Client: The target is the Obg domain of the GTPase Obg from Borrelia turicatae: HTFKDSLNITVSSGSGGAGCVSFLRERFKAKGGPDGGDGGRGGNVVFKVKPDLKTLSFYKNGQKLAANNGKPGMGSRKSGASGEDLVIFVPPNTRVYDVFTDSMLFELQNFDDEVIALKGGRGGLGNVNFKSSTKRTPRFAQPGESGTTLDLRLELVLI

The starting design is a 74-residue minibinder: MISNHKADEEDKKIIKEIEKKLEEGRFEDVAKLLKKLEKRGVKLAKGFFEILKKGNKKRVKVYLHFLKLQAKSS

Here is the predicted structure of the unmutated complex.
């Protein structure tokens, strides 16, 4: 085994969007029942092999990369859009370590390998989900779940 | 147990229980269940127990995510 390239990056998954607090608009009512939709999921951080790549030189040591957040829920039970995933392309035979523990988290060896490294945060439930016989017009929705940030060391290993 | 252990239904059940205990903040129970997996031959990422000691729930979830991926592929 011979070494080739090593560098650190900071990656962040997206946060989920907040659930919506919204109410139906009805012609002869001051306020209808709840209709707030859910927030979208935050984007994942995905590592994917690109066989054409021979080095890690496309990345700068200490580079910060982030997936997009999910969007808030909307009225009319419309869900917020999920955040776009962050795709990090690496060569075959790339090992990914947690800088904090110096532990290998995963390795990408094959042309088609793809790994979700960090999941995006879940979207918050809109107020429509909290309707009950005693709370017919809930004025509450869940916030989105925050994303996760890791400092990673990428290591390209030539065999 | 055997160093070439492949995940089975019991390992997957233990992993589900780890998820439950983690959501409940019961890190001692998570540690016990992880040790049970090690005794069954499951390889854990170096530093998994260090992360547990520090009580960093989000980082533990990350390590658990990779454990789950390992269990699926075996």
């Amino acid at each position: 085994h011979t070494f080739k390239d090593s560098l650190n990056i900071t990656v962040s998954s997206g946060s989920g969007g907040a659930g919506c607090v919204s109410f139906l608009r009805e012609r002869f009512k001051a306020k209808g029942g709840p209709d707030g939709g859910d927030g979208g999921r935050g984007g994942n951080v995905v590592f994917k092999v690109k066989p054409d790549l021979k080095t890690l030189s496309f990345y700068k040591n200490g580079q910060k990369l982030a997936a997009n957040n999910g969007k808030p829920g909307m009225g009319s039970r419309k869900s917020g859009a999920s955040g776009e995933d962050l795709v990090i392309f690496v060569p075959p035979n790339t090992r990914v370590y947690d800088v904090f523990t110096d532990s290998m988290l995963f390795e990408l060896q094959n042309f088609d390998d793809e790994v979700i490294a960090l999941k995006g945060g879940r979207g918050g439930l809109g107020n429509v989900n909290f309707k009950s016989s005693t709370k017919r017009t809930p004025r509450f929705a869940q916030p989105g779940e925050s994303g996760t940030t890791l400092d990673l060391r990428l290591e390209l290993v030539l065999i | 147990m055997i160093s070439n252990h492949k995940a089975d239904e019991e390992d997957k059940k233990i992993i589900k229980e780890i998820e439950k205990k983690l959501e409940e903040g019961r890190f001692e129970d998570v540690a016990k269940l992880l040790k049970k997996l090690e005794k069954r031959g499951v390889k854990l990422a170096k530093g998994f127990f260090e992360i547990l000691k520090k009580g960093n729930k989000k980082r533990v979830k990350v390590y658990l995510h990779f454990l789950k991926l390992q269990a699926k592929s075996s």

How does it sit?

Consultant: Every structure and outcome here is predicted, not measured. Binder helices 3 and 4 lie against target strands and loops; residues numbered above 74 are the target's. From helix 4, R59 forms a salt bridge with D98, Y63 hydrogen-bonds to D98 and T101, and F66 rests against L105, F106 and A117. From helix 3, I51 and K54 cover F100.

Client: Round 1 changes I to S at position 2 and H to Y at position 65. What happens?

Consultant: It ranks worse than the start, which remains the incumbent, our best so far. Loop position 2 has no steady contact either way. On helix 4, Y65 keeps histidine's hydrogen bond to the target's I116 backbone and adds packing against I116 and K119, while binder K46 stops packing against S103. These contacts leave the decline unexplained.

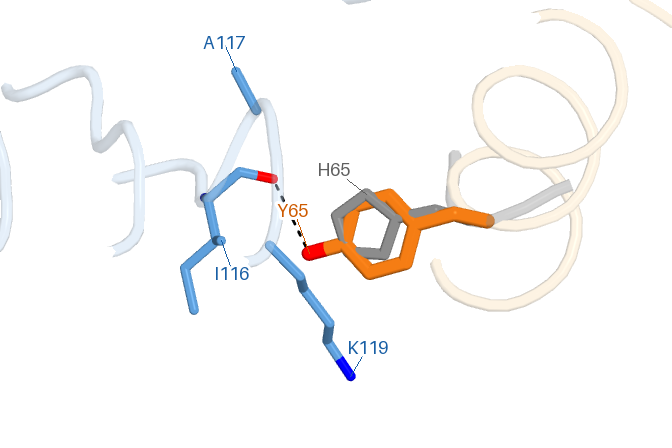
H to Y at position 65 near I116 and K119, with the old side chain gray, the new one orange and target residues blue. Each close-up shows one of several predicted models, with close polar atoms joined by dashes; the text follows the consensus of the predictions, so the two can differ.

Client: Round 2 changes L to Y at position 22, K to E at 58, Y to F at 63 and F to I at 66.

Consultant: It ranks far worse, with no reliable placement. Phenylalanine lacks the hydroxyl Y63 offers target D98 and T101, and isoleucine replaces the ring lying on L105 and F106. Either loss could matter, but neither is isolated.

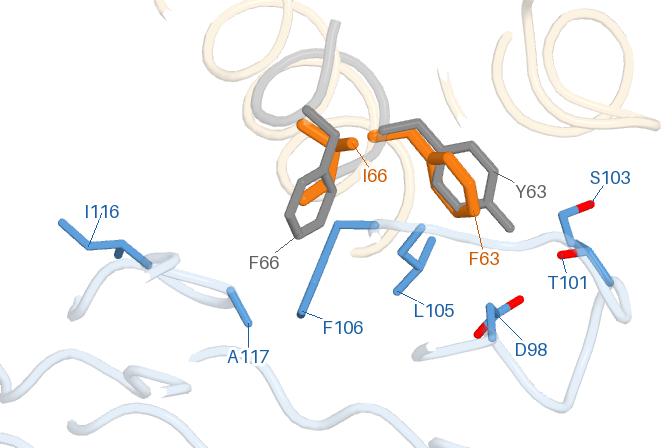
Y to F at position 63 and F to I at 66, near target D98, T101, L105 and F106.

Client: What about round 3, M to I at position 1 and S to F at 3?

Consultant: The variant is inferior by the score. In this terminal loop, I1 only grazes target M104 and F3 finds no steady partner. Elsewhere, binder K58 loses its hydrogen bond to the S146 backbone.

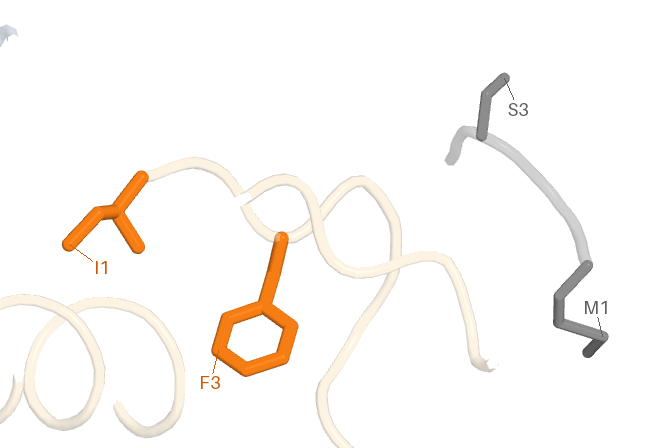
M to I at position 1 and S to F at 3, with the old binder laid onto the new pose and no target residue close enough to draw.

Client: Round 4 pairs K to E at position 61 with H to Y at 65.

Consultant: The modelled interface deteriorates. On helix 4, K61 forms a salt bridge with target E145, whereas E61 puts two negative charges together. That repulsion plausibly outweighs any benefit from Y65's added packing.

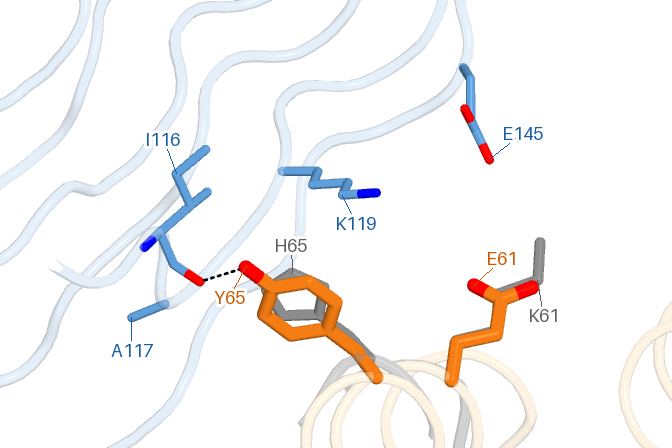
K to E at position 61 and H to Y at 65, near target E145, I116 and K119.

Client: And round 6's predecessor, round 5: K to E at position 46, R to M at 59, F to Y at 66 and L to K at 69?

Consultant: It is far inferior by the score, and no dependable pose emerges. Methionine cannot reproduce R59's salt bridge to target D98, while Y66 and K69 would bring polar groups toward hydrophobic strand residues. The blame may be shared.

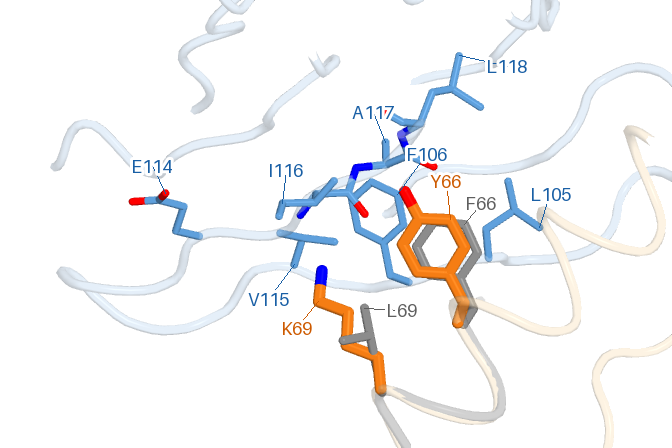
F to Y at position 66 and L to K at 69, laid onto the earlier pose near target L105, F106 and V115.

Client: Round 6 changes K to R at position 61 and H to Y at 65.

Consultant: This ranks worse. R61 preserves the salt bridge to target E145, and Y65 keeps the I116 backbone bond while touching K119. The contacts offer no clear cause.

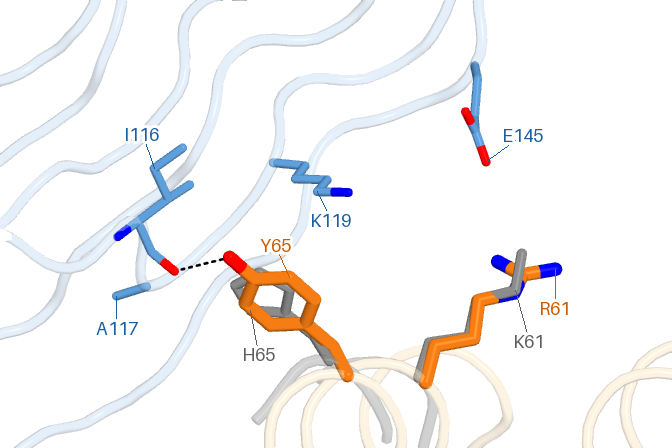
K to R at position 61 and H to Y at 65, near target E145, I116 and K119.

Client: Round 7 changes M to I at position 1, I to S at 2, E to R at 50 and I to V at 51.

Consultant: It ranks better and becomes the incumbent. On helix 3, R50 packs against target T101, which E50 only brushes, and the smaller V51 still meets F100. Positions 1 and 2 make no steady contact, so helix 3 is the likelier source of the gain.

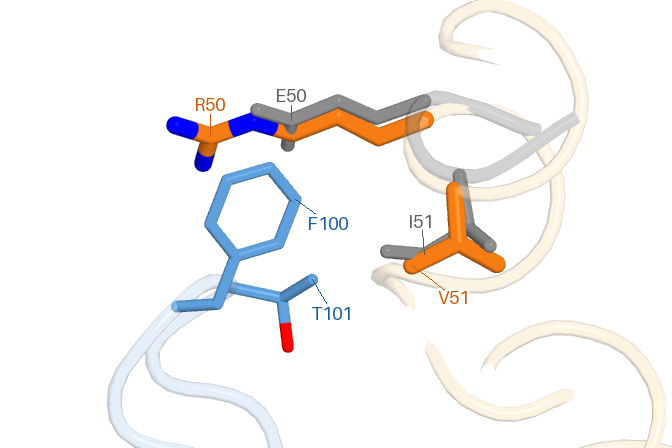
E to R at position 50 and I to V at 51, beside target F100 and T101.

Client: How does round 8 fare, with I to L at position 1, Y to R at 63 and L to F at 69?

Consultant: Far worse than the new incumbent, and its placement is uncertain. Y63 hydrogen-bonds to target D98, T101 and S103 while lying against L105. Flexible arginine may be unable to do both jobs, though the other changes could contribute.

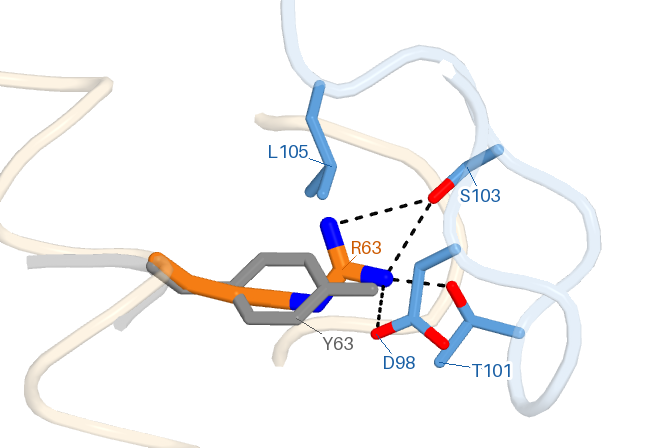
Y to R at position 63, near target D98, T101, S103 and L105.

Client: Round 9 changes I to F at position 1, K to M at 54 and Y to L at 63.

Consultant: The modelled interface deteriorates sharply. M54 retains contact with target F100, and position 1 stays free. L63, however, loses tyrosine's hydrogen bonds and scarcely reaches D98 and L105, making it the likeliest cause.

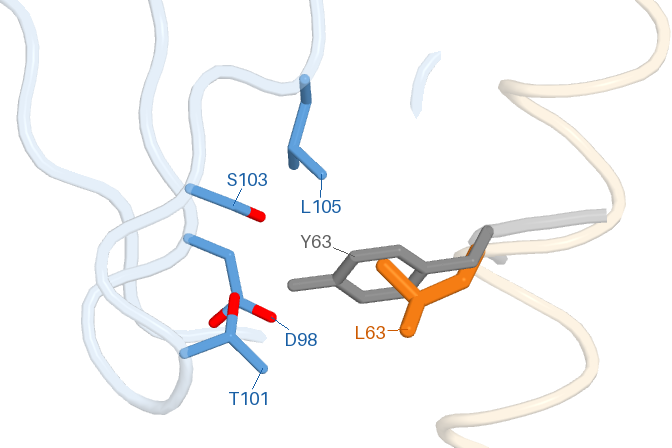
Y to L at position 63, near target D98, T101, S103 and L105.

Client: Round 10 brings I to L at position 1, K to V at 46, R to Q at 59 and F to I at 66.

Consultant: It ranks far worse, without a trustworthy pose. Neutral glutamine cannot form R59's salt bridge with target D98, and isoleucine probably covers less of the hydrophobic patch under F66.

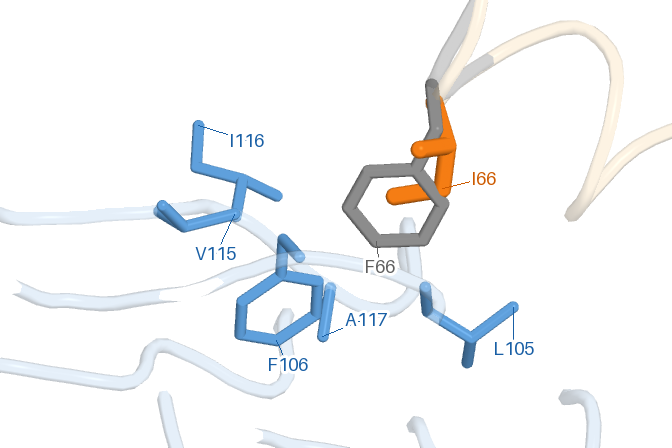
F to I at position 66, near target L105, F106, V115 and A117.

Client: What of round 11, F to L at position 49 and K to A at 54?

Consultant: It is superior by the score, so both helix 3 changes carry forward. Position 49 has no steady target contact. A54 still touches target F100, suggesting lysine's length is unnecessary. Elsewhere, binder K58 gains packing against T148, and Y63 against T101, perhaps through a small shift in seating.

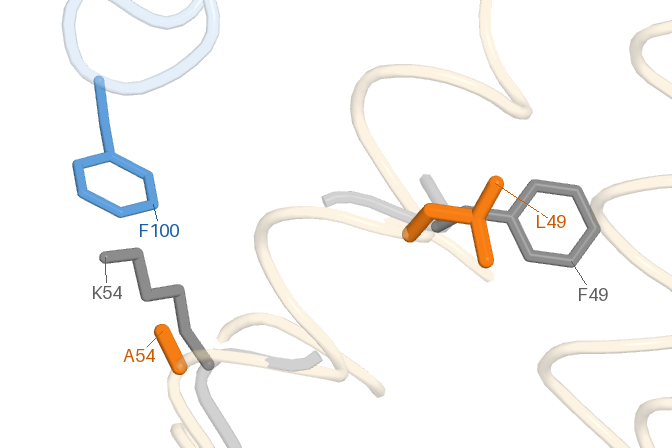
F to L at position 49 and K to A at 54, with target F100.

Client: Round 12 changes L to Y at position 44, G to M at 47 and R to N at 59.

Consultant: The result is far inferior by the score. Y44 and M47 add helix 3 packing around target L105. But N59 trades arginine's D98 salt bridge and its contacts with F100 and L150 for a hydrogen bond to the T149 backbone, apparently a poor exchange.

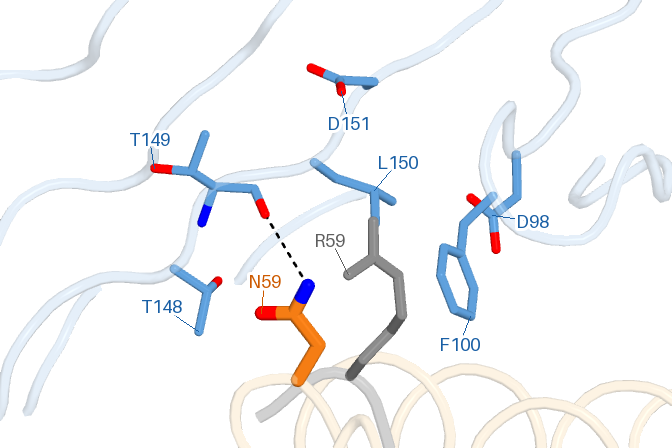
R to N at position 59, near target D98, F100, T149 and L150.

Client: Round 13 has G to S at position 47, V to D at 51, R to K at 59 and Q to N at 70.

Consultant: It ranks far worse. D51 abandons valine's contact with target F100, a ring ill suited to a carboxylate, and K59 misses D98 despite keeping the positive charge. New hydrogen bonds from S47 and N70 evidently do not compensate.

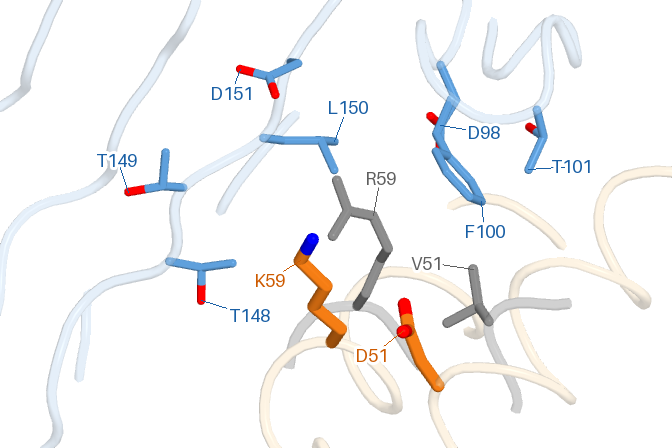
V to D at position 51 and R to K at 59, near target D98, F100 and L150.

Client: And round 14, R to M at position 50, V to I at 51 and Y to L at 63?

Consultant: The modelled interface deteriorates greatly. M50 and I51 still meet the target's F100–T101 loop, although R50's bonds to its backbone disappear. L63 again forfeits the hydrogen bonds to D98 and T101, a likely cause shared with round 9.

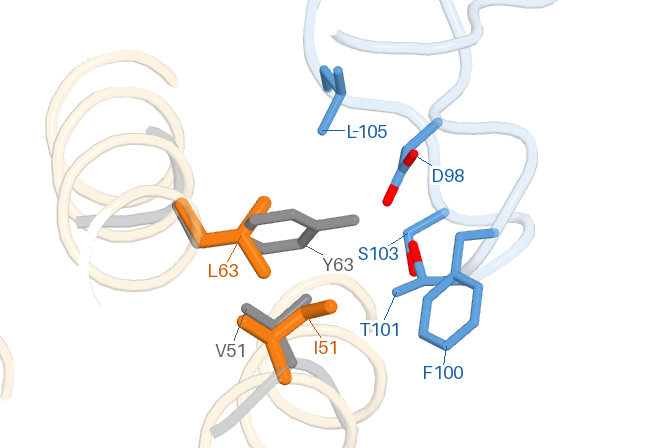
V to I at position 51 and Y to L at 63, near target D98, F100, T101 and L105.

Client: Round 15 changes I to V at position 15, K to A at 21, R to K at 59 and Y to H at 63.

Consultant: It falls far below the incumbent. The helix 1 changes lie away from the interface. K59 touches target L150 but loses D98 and F100; H63 bonds to D98 but loses the T101 bond and L105 packing. Even similar side chains seem inadequate for this pair.

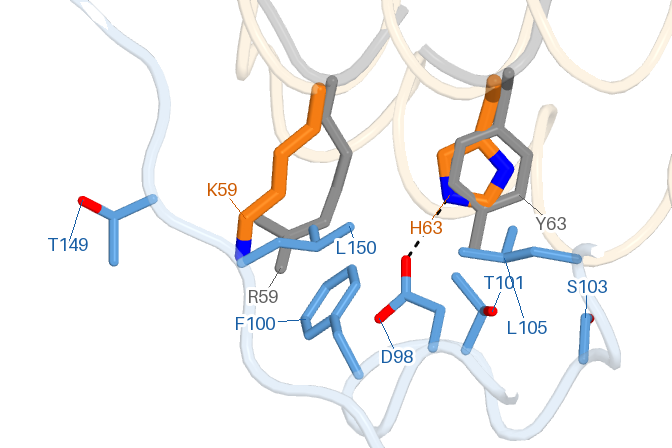
R to K at position 59 and Y to H at 63, near target D98, T101, L105 and L150.

Client: Round 16 combines S to F at position 3, R to M at 50 and H to Y at 65.

Consultant: The modelled interface improves, giving a new incumbent. F3 now rests on target F106, while binder I1 and S2 gain hydrogen bonds to D113 and E107. M50 keeps the T101 packing without arginine's hydrogen bonds, and Y65 adds packing against I116 and K119. Each change also appears in a losing round, so context probably matters.

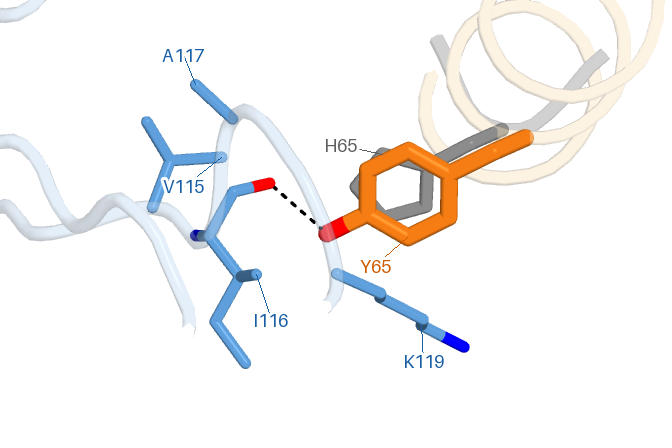
H to Y at position 65, near target V115, I116, A117 and K119.

Client: Round 17 changes I to M at position 1, Y to V at 63 and F to I at 66.

Consultant: It ranks far worse and cannot be placed with confidence. Both rings lying against target L105 give way to smaller branched side chains, and valine cannot supply Y63's hydrogen bonds. That probably undermines the centre of the interface.

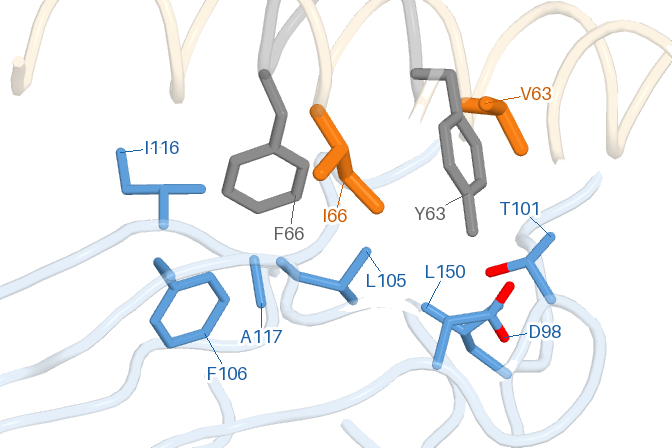
Y to V at position 63 and F to I at 66, near target D98, T101, L105 and F106.

Client: What about round 18, F to L at position 3, L to Y at 44 and F to N at 66?

Consultant: By the score, it is far inferior. L3 loses target F106, and small, polar N66 only skims the hydrophobic patch that phenylalanine covers. Y44 gains packing against L105, apparently too little to compensate.

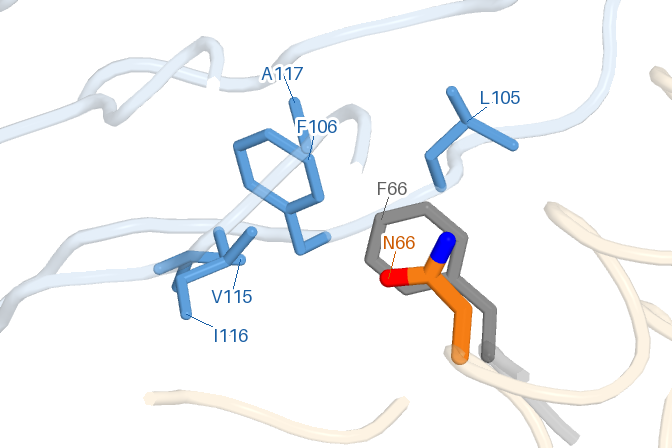
F to N at position 66, near target L105, F106, V115 and A117.

Client: Round 19 changes N to G at position 4, D to E at 29, E to D at 38 and N to D at 56.

Consultant: It ranks better, and all four carry forward. They sit in loops and helix 2, with no steady target contact; N4's faint touch on M104 disappears. Elsewhere, binder Q70 gains hydrogen bonds to the M104 and L105 backbones and F66 regains V115, while I1 and S2 lose contacts. Any benefit seems indirect, and no single change earns the credit.

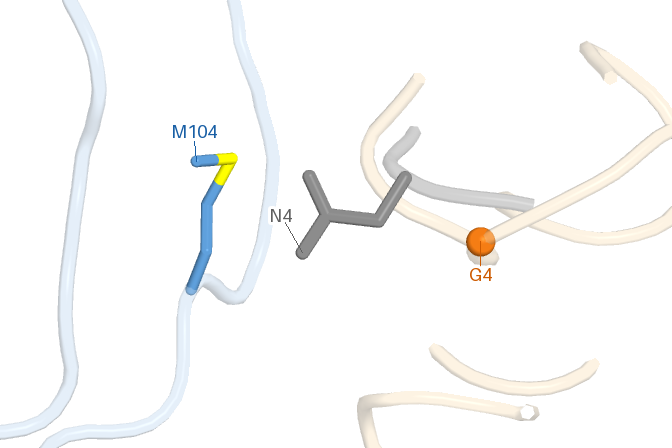
N to G at position 4, near target M104.

Client: Which design is best overall?

Consultant: The round 19 design, which ranks far better than the start and has a confidently predicted interface: ISFGHKADEEDKKIIKEIEKKLEEGRFEEVAKLLKKLDKRGVKLAKGFLMVLKAGDKKRVKVYLYFLKLQAKSS

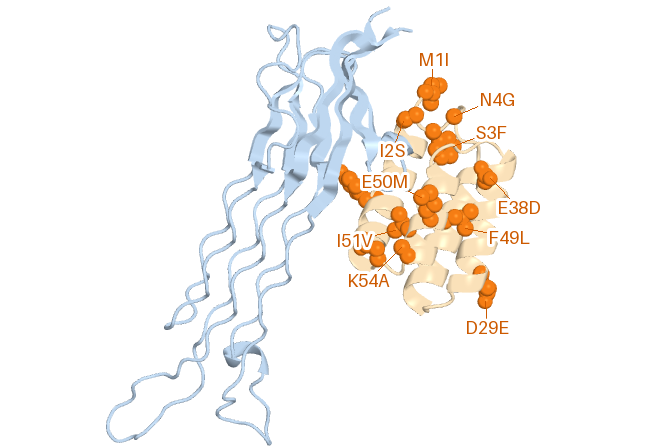
The final complex, with the target pale blue, the binder pale orange and side chains that differ from the start as orange spheres.

Client: So what does this target want from a binder?

Consultant: The predictions favor three anchors on helix 4. Arginine at 59 pairs with target D98 while lying along F100 and L150. Tyrosine at 63 offers a hydroxyl to D98 and T101 and a ring to L105. Phenylalanine at 66 covers L105, F106, V115 and A117. Every round replacing any of them ranks far worse, though always alongside other changes.

Around them, the predictions favor nonpolar side chains at 50, 51 and 54 against the target's F100–T101 loop, K58 beside S146, a positive charge at 61 facing E145, and V62 against L118. Y65 and Q70 hydrogen-bond to strand backbone, although tyrosine's advantage over histidine is unproven. The results argue against acidic residues facing F100 or E145, polar replacements at 66, and giving up an anchor for extra contacts at the edge.